User: The site on this bacterial LuxR family transcriptional regulator is mostly helical, with aromatic and methionine side chains lying among charged ones. How can a 79-residue minibinder cover the greasy parts while accommodating the charges?

Target: MSRKEELKAAYKQNWHKLRTMGVYQIKNRANGKVFLEASLNLEGTIDRDRMWLTMGGHQNQKLQQEWDTFGAQTFTIEILETLTPTDDPRDYALEAKILLEIWLETLSPYGEKGYLPPPRR

Starting binder: GLTKEEKEAYEKVKKFLKSFPERSEERIRLMLEMVSEFTEEEIEELGKELNDPNAAIKKELLKMTGGNPKLIKFIIENR

Predicted structure:
């Protein structure tokens, strides 16, 4: 097996070990504002967000502005809730969306309380 | 040693890698090794296959290092 094929296999194996699904929070501890998102790969999504916030390229502009202003040390990034996979047929994308909707209702991360745009009426 | 340009790239990558948690260390090492062996197109294809949010991290590492195997080996040995 070539080195390329060995690296690809090792990366795939590592990636499959990290299939934690659920909802995570990025919180500004100085003002209590929060950002929420669901993911079927929480660890990878969180690492991607850290990269973009560090580089100044995060899609959420309000979050990016405050990350730059308050500094990365002011923020926490935490998993709020996970979905535990089973052998049963399940639609994990739908379940993660529903889980996110419950957390959005609980935390209401809009306006002065967070970084998400208000829900459409 | 490293050239001036390589030292600057090393410092950028070192600072960039500090933003990731220790739990990601093995995956980051694999990404660095892949960046020295794979093209951007191959990285993108694998990212699509796995629906992998970290394809963007590999692309950024490729941009920072130019895929330079000597620099990447130095980064892995000195992080």
């Amino acid at each position: 097996m070539s080195r390329k094929e060995e690296l690809k296999a090792a990366y795939k194996q590592n990636w499959h070990k990290l299939r934690t699904m659920g909802v995570y929070q990025i919180k500004n501890r100085a003002n209590g504002k929060v950002f929420l998102e669901a993911s079927l790969n929480l660890e990878g999504t969180i690492d991607r967000d850290r990269m973009w916030l560090t580089m100044g390229g995060h899609q959420n502009q309000k979050l990016q502005q405050e990350w730059d202003t308050f500094g990365a040390q002011t923020f926490t990034i935490e998993i709020l809730e996970t979905l535990t996979p089973t052998d049963d047929p399940r639609d994990y994308a739908l379940e993660a969306k529903i889980l996110l909707e419950i957390w959005l209702e609980t935390l209401s991360p809009y306006g002065e309380k967070g970084y998400l745009p208000p829900p459409r009426r | 040693g490293l050239t001036k340009e390589e030292k600057e790239a090393y410092e950028k990558v070192k600072k960039f890698l500090k933003s990731f948690p220790e739990r990601s260390e093995e995956r980051i090492r694999l990404m660095l090794e892949m960046v020295s062996e794979f093209t951007e197109e191959e990285i993108e294809e694998l990212g699509k296959e796995l629906n992998d949010p970290n394809a963007a991290i590999k692309k950024e590492l490729l941009k920072m290092t130019g895929g330079n195997p000597k620099l990447i080996k130095f980064i892995i040995e000195n992080r």

Model: It has to match each patch locally, and edits to the binder show where that matters. All structures and binding effects here are computed estimates, which only experiments could confirm. Each candidate is compared with the working design, the best so far.

User: Binder E60, in helix 4, lies against target M51 and M55. Does E60Q favour binding or disfavour it?

Model: Disfavours it, by prediction. Glutamine keeps both methionine contacts, but elsewhere binder R27 loses its salt bridge to target D47, and binder N54 its hydrogen bond to the target G44 backbone. The local contacts don't explain why.

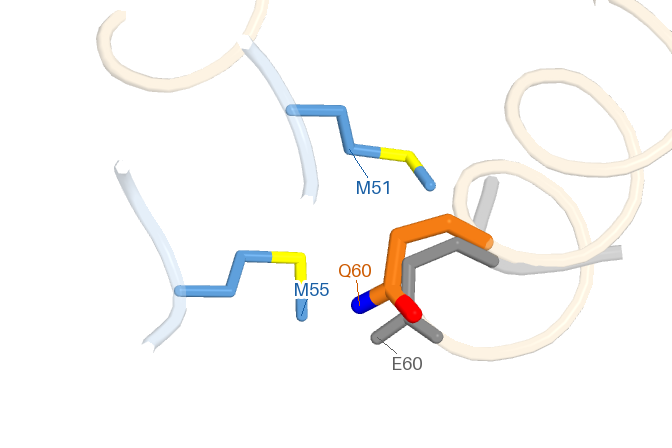
E60Q beside target M51 and M55, with the old side chain gray, the new one orange and target residues blue. Dashes in these pictures mark polar contacts in a single prediction; some don't hold up in repeat predictions, and the text doesn't count them.

User: In helix 2, R27 touches target Y11 and L18 and pairs with D47, while M34 touches Y11. Weaker or stronger: the binder with R27M+M34L?

Model: Much weaker, as modelled. M27 spreads over target Y11, N14, W15 and L18, and L34 adds L7. The extra packing may not repay the lost charge pair, though either edit could be responsible.

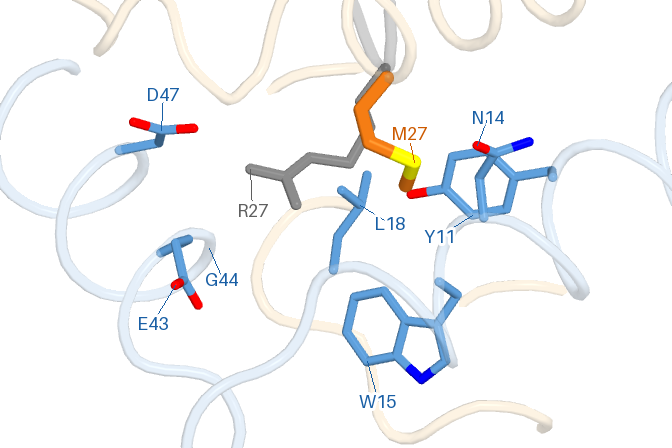
R27M with target Y11, W15, L18 and D47.

User: In helix 1, F16 rests on target M51 and M55, and S19 makes a backbone hydrogen bond with R50. Is the F16I+S19L variant predicted to bind less well than the working design?

Model: No, better binding is predicted, and both edits are kept. I16 holds the same methionines, while L19 lies along target R50, M51 and T54. Binder R27 switches its salt bridge from target D47 to E43. Broader nonpolar coverage plausibly helps, but neither edit is tested alone.

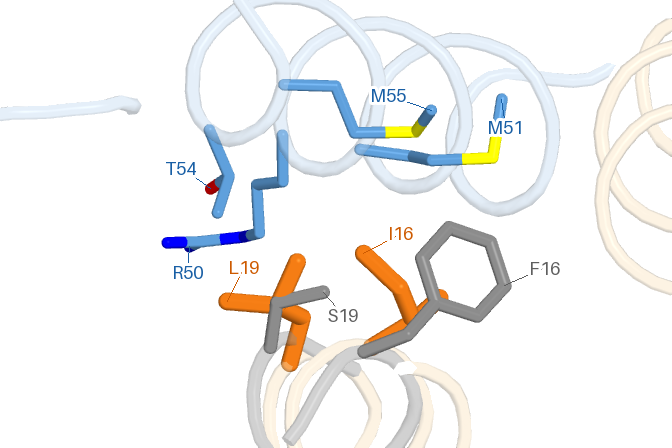
F16I+S19L with target R50, M51, T54 and M55.

User: L50 in helix 3 covers target Y11, K12 and W15; I57 in helix 4 meets D47, R48 and M51. Should L50H+I57P go forward for affinity maturation?

Model: No, it seems to undermine predicted binding badly. H50 keeps leucine's partners, but P57 leaves target D47 and R48, touching M51 and W52. Proline lacks the backbone NH a helix uses, making it a suspect, though histidine may contribute.

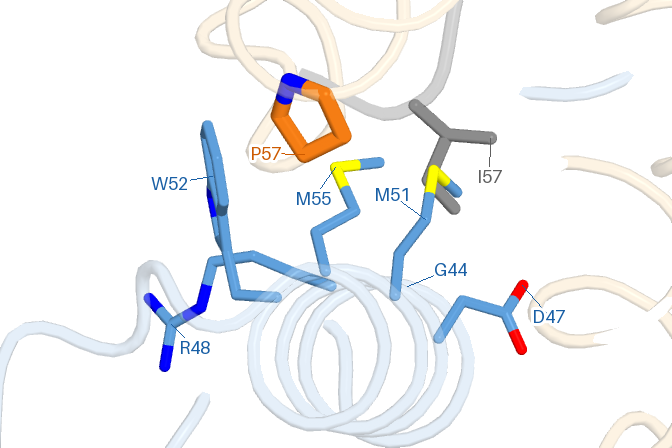
I57P with target D47, R48, M51 and W52.

User: E60 now touches target W52 as well as M51 and M55. What is the impact of E60Q on predicted binding strength here?

Model: Computed binding strength decreases. Glutamine has the same partners, so its contacts again leave the drop unexplained.

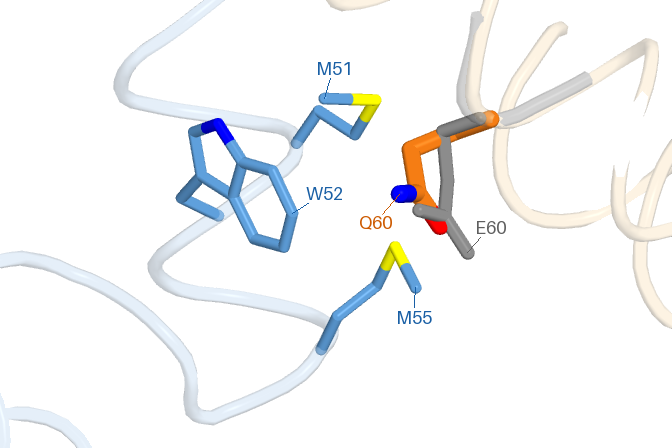
E60Q with target M51, W52 and M55.

User: K58, in helix 4, only grazes target Y11. Is K58E predicted to improve on the working design?

Model: Yes, an improvement, and it joins the working design. E58 lies against target Y11 and hydrogen-bonds to it. A carboxylate is a good acceptor for tyrosine's hydroxyl, and negative charge may also suit this lysine-rich target helix.

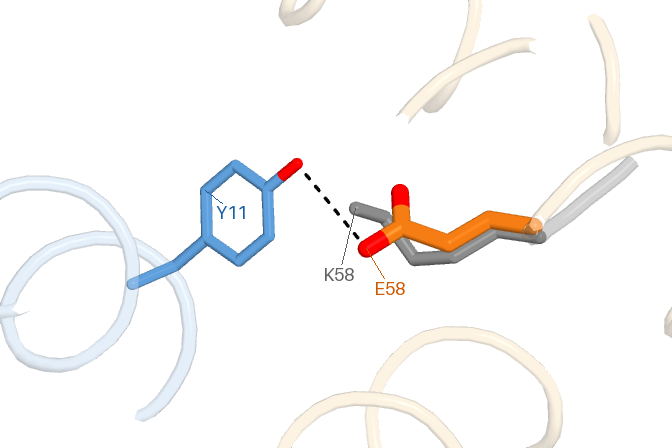
K58E with target Y11.

User: With E58 in place, E60 still meets target M51, W52 and M55. Does E60Q favour binding or disfavour it?

Model: Neither, the predictions suggest, and E60 stays. The contacts are unchanged, so the earlier penalty apparently depends on the surrounding design.

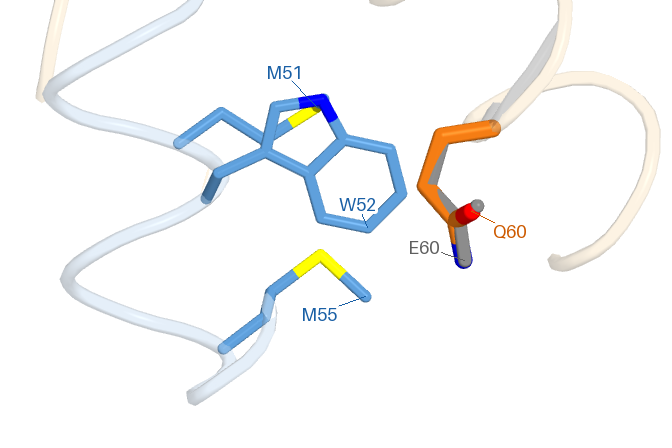
E60Q against target M51, W52 and M55.

User: E33 in helix 2 pairs with target R3 and touches L7; A56 in helix 4 touches R48. Weaker or stronger with E33Y+A56L?

Model: Far weaker, in the prediction. The binder shifts position, and neither new residue holds a steady target contact. Putting bulky, uncharged groups beside these arginines may spoil the fit, but the edits can't be separated.

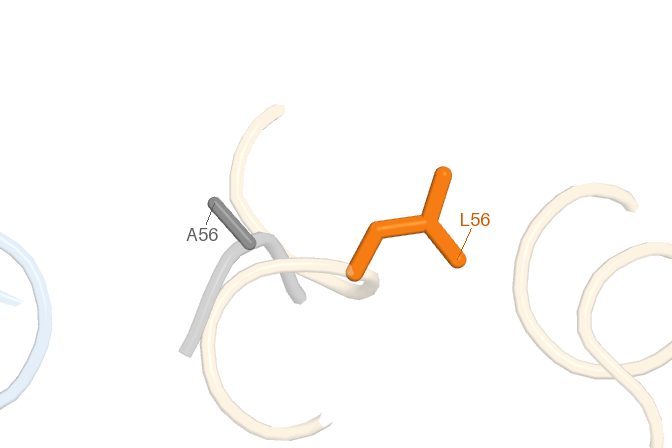
A56L, with the old binder laid onto the new pose and no target residue near enough to draw.

User: R23, in the loop after helix 1, forms a salt bridge with target D47. Is the R23L variant expected to bind less well?

Model: Yes, much weaker binding is predicted, and no reliable bound arrangement emerges. Leucine cannot pair with aspartate, so this lone edit suggests that the bridge helps locate the binder.

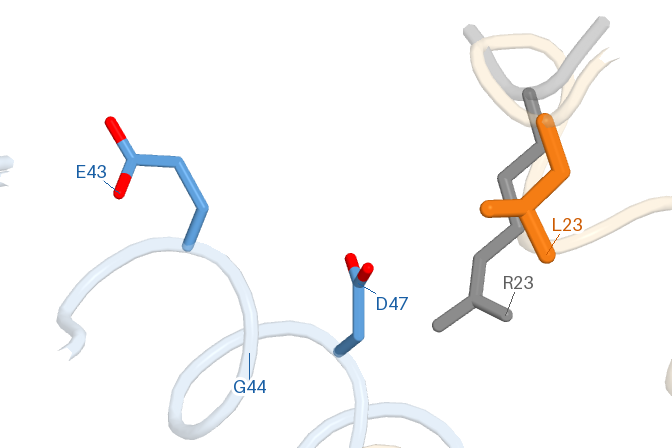
R23L with target E43, G44 and D47.

User: L50 still covers target Y11, K12 and W15, and A56 touches R48. Should L50Y+A56E go forward?

Model: Yes, it seems to boost modelled binding, and both edits are kept. Y50 covers the same patch, while E56 forms a salt bridge with target R48 and a hydrogen bond with W52. Those polar contacts are an attractive explanation, though tyrosine may share the credit.

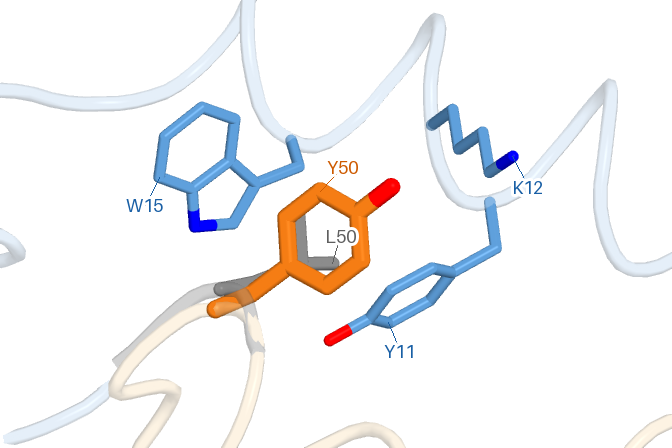
L50Y with target Y11, K12 and W15.

User: E60 now shares target W52 with binder E56, and still touches M51 and M55. How does E60Q affect modelled binding strength?

Model: Predicted strength is essentially unaffected, so E60 remains. Glutamine, similar in size, makes the same contacts, suggesting that the charge is dispensable here.

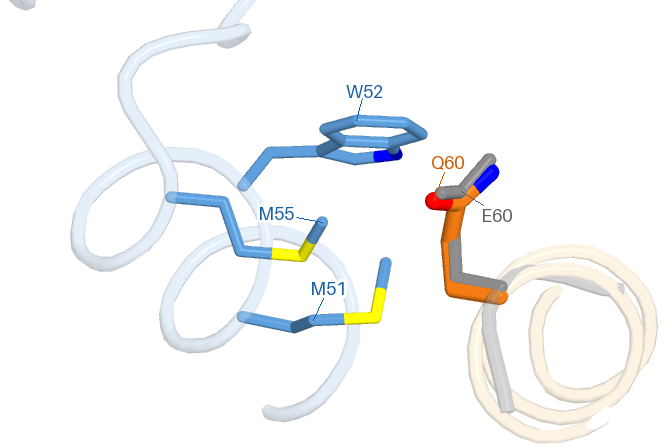
E60Q near target M51, W52 and M55.

User: F74, in helix 5, has no steady target contact, unlike E60 on its methionine and tryptophan patch. Is E60Q+F74E predicted to be an improvement?

Model: No, roughly equal, and neither is kept. Q60 retains its partners and E74 gains none. Since E60Q alone is neutral here, position 74 appears to matter little for binding.

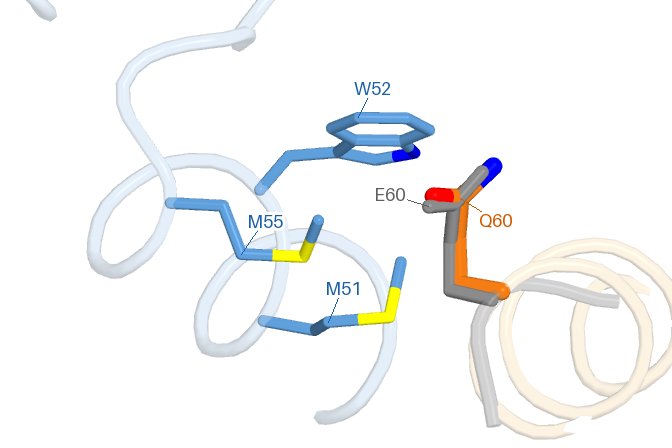
E60Q, from the paired edit, with target M51, W52 and M55.

User: L46, in helix 3, leans on target Y11. Does L46Q favour binding or disfavour it?

Model: Neither, as computed, so leucine stays. Q46 also leans on target Y11, suggesting that this contact tolerates a polar side chain.

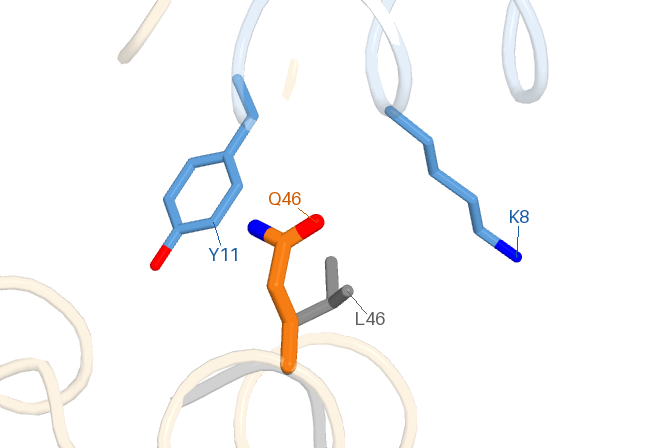
L46Q with target K8 and Y11.

User: Loop residue D52 hydrogen-bonds to target Y11 and N41 and touches W15; E60 lies on M51, W52 and M55. Weaker or stronger with D52W+E60F?

Model: Much weaker, by prediction. The binder's new tryptophan contacts target Y11, W15 and L18 and keeps a hydrogen bond to Y11, but not to N41. F60 keeps its partners, while binder M64 loses target M55. Either ring might crowd the interface.

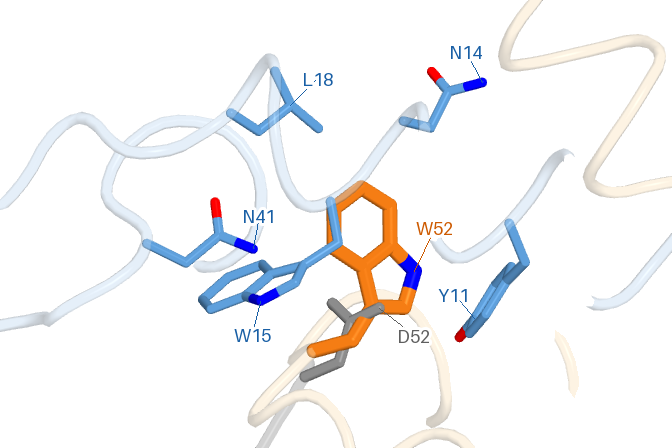
D52W with target Y11, W15, L18 and N41.

User: In helix 4, P53 sits against target N41, G44 and T45, and E56 bonds to R48 and W52. Is weaker binding expected from P53T+E56D?

Model: Yes, weaker binding is predicted. T53 hydrogen-bonds to target T45 and touches R48, but leaves N41 and G44. D56 keeps the salt bridge yet loses target W52, probably because it is shorter. Either loss could matter.

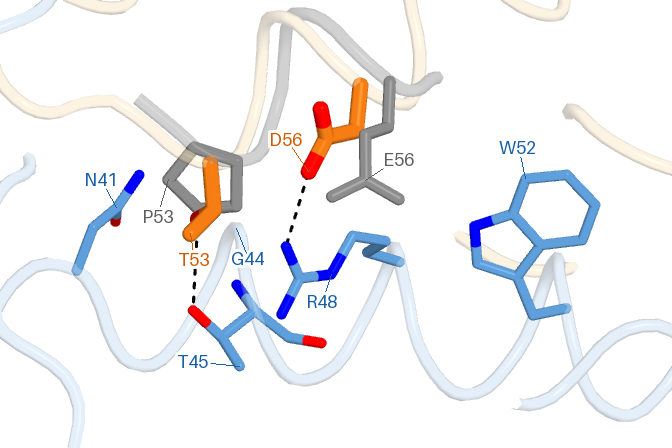
P53T+E56D with target N41, G44, T45, R48 and W52.

User: F20, in the loop after helix 1, rests against target D47. Should F20I go forward?

Model: No, predicted binding suffers greatly. I20 still touches target D47, but binder R27 loses its bridge to target E43. Perhaps the ring braces this region; the direct contact doesn't explain so large a drop.

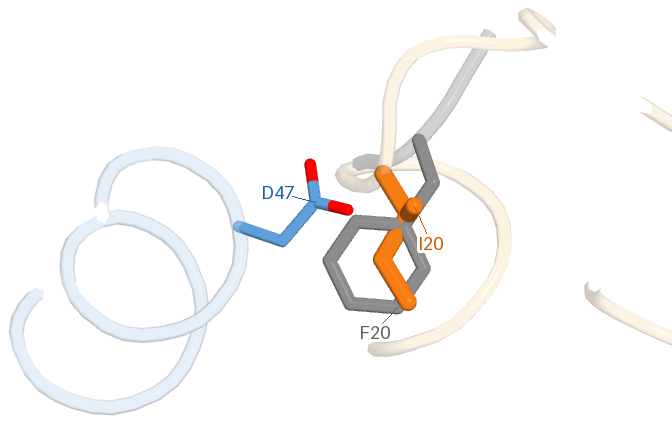
F20I with target D47.

User: F38, in the loop after helix 2, covers target K4, L7 and K8; E60 meets M51, W52 and M55. What does F38V+E60D do to predicted binding strength?

Model: Computed strength falls sharply, and the binder has no dependable placement. Both side chains shrink. Valine probably cannot span the leucine and lysine stems as phenylalanine does, but aspartate may also fall short.

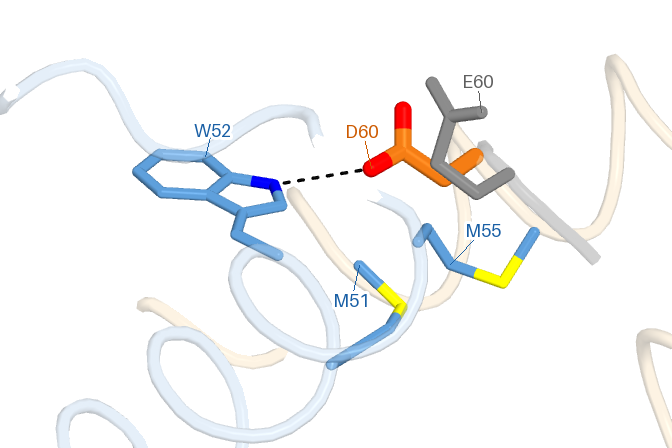
E60D with target M51, W52 and M55.

User: Y50 covers target Y11, K12 and W15, and M64 in helix 4 touches M55. Is Y50F+M64F a predicted improvement?

Model: No, a step backward. Both phenylalanines keep the old partners, though binder R27 loses its bridge to target E43. Position 50 may prefer a polar tip, or position 64 a flexible chain; the contacts don't settle it.

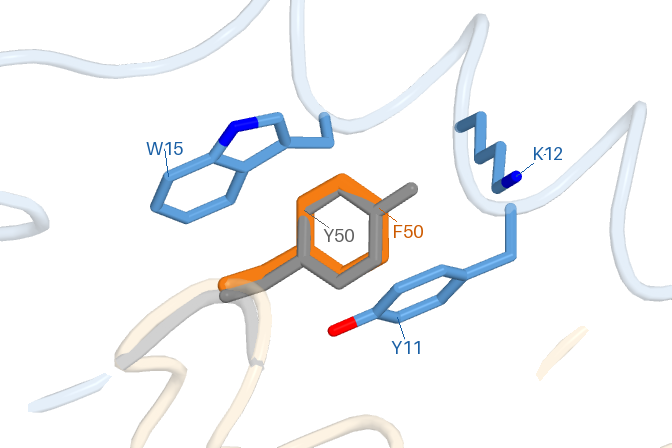
Y50F with target Y11, K12 and W15.

User: Starting again from Y50 on target Y11, K12 and W15, does Y50R favour binding or disfavour it?

Model: Neither, it seems from the prediction, so tyrosine stays. R50 on the binder touches only target W15, and binder D52 loses its hydrogen bond to target N41. Arginine can lie against tryptophan, which may compensate; an aromatic ring appears optional.

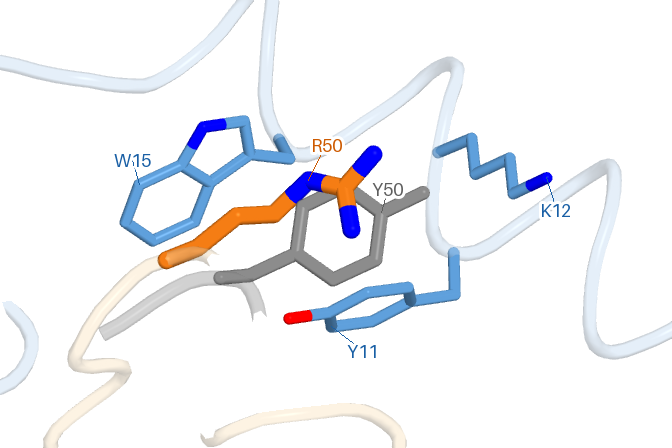
Y50R with target Y11, K12 and W15.

User: Which design comes out best overall?

Model: The one carrying F16I+S19L+L50Y+A56E+K58E. It is predicted to bind far better than the start, with a confidently modelled interface.

Final binder: GLTKEEKEAYEKVKKILKLFPERSEERIRLMLEMVSEFTEEEIEELGKEYNDPNAEIEKELLKMTGGNPKLIKFIIENR

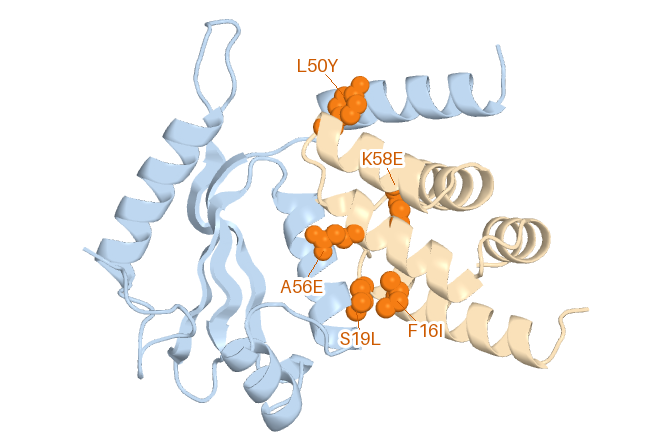
The final complex, with the target pale blue, the binder pale orange and the changed side chains as orange spheres.

User: What does this target want from a binder?

Model: The predictions favour nonpolar coverage bordered by matched charges. Single edits argue most clearly for binder R23 and F20, both at target D47. Glutamate also beats lysine at binder 58, although its hydrogen bond to target Y11 does not persist in the final model.

Paired edits give less certain support to binder I16 and L19 over target R50, M51, T54 and M55, to F38 across target K4, L7 and K8, and to binder P53, I57 and M64 along the target stretch from N41 to M55. The favoured polar pairings are binder R27 with target E43, binder E33 with target R3, binder D52 with target Y11 and N41, and binder E56 with target R48 and W52.

Binder 50 accepts tyrosine or arginine against target W15, 46 accepts leucine or glutamine, and 60 accepts glutamate or, in the later designs, glutamine. The predictions discourage trading salt bridges for hydrophobic bulk, shrinking the phenylalanines at 20 and 38, and putting proline at 57. Touching more of the target does not by itself improve predicted binding.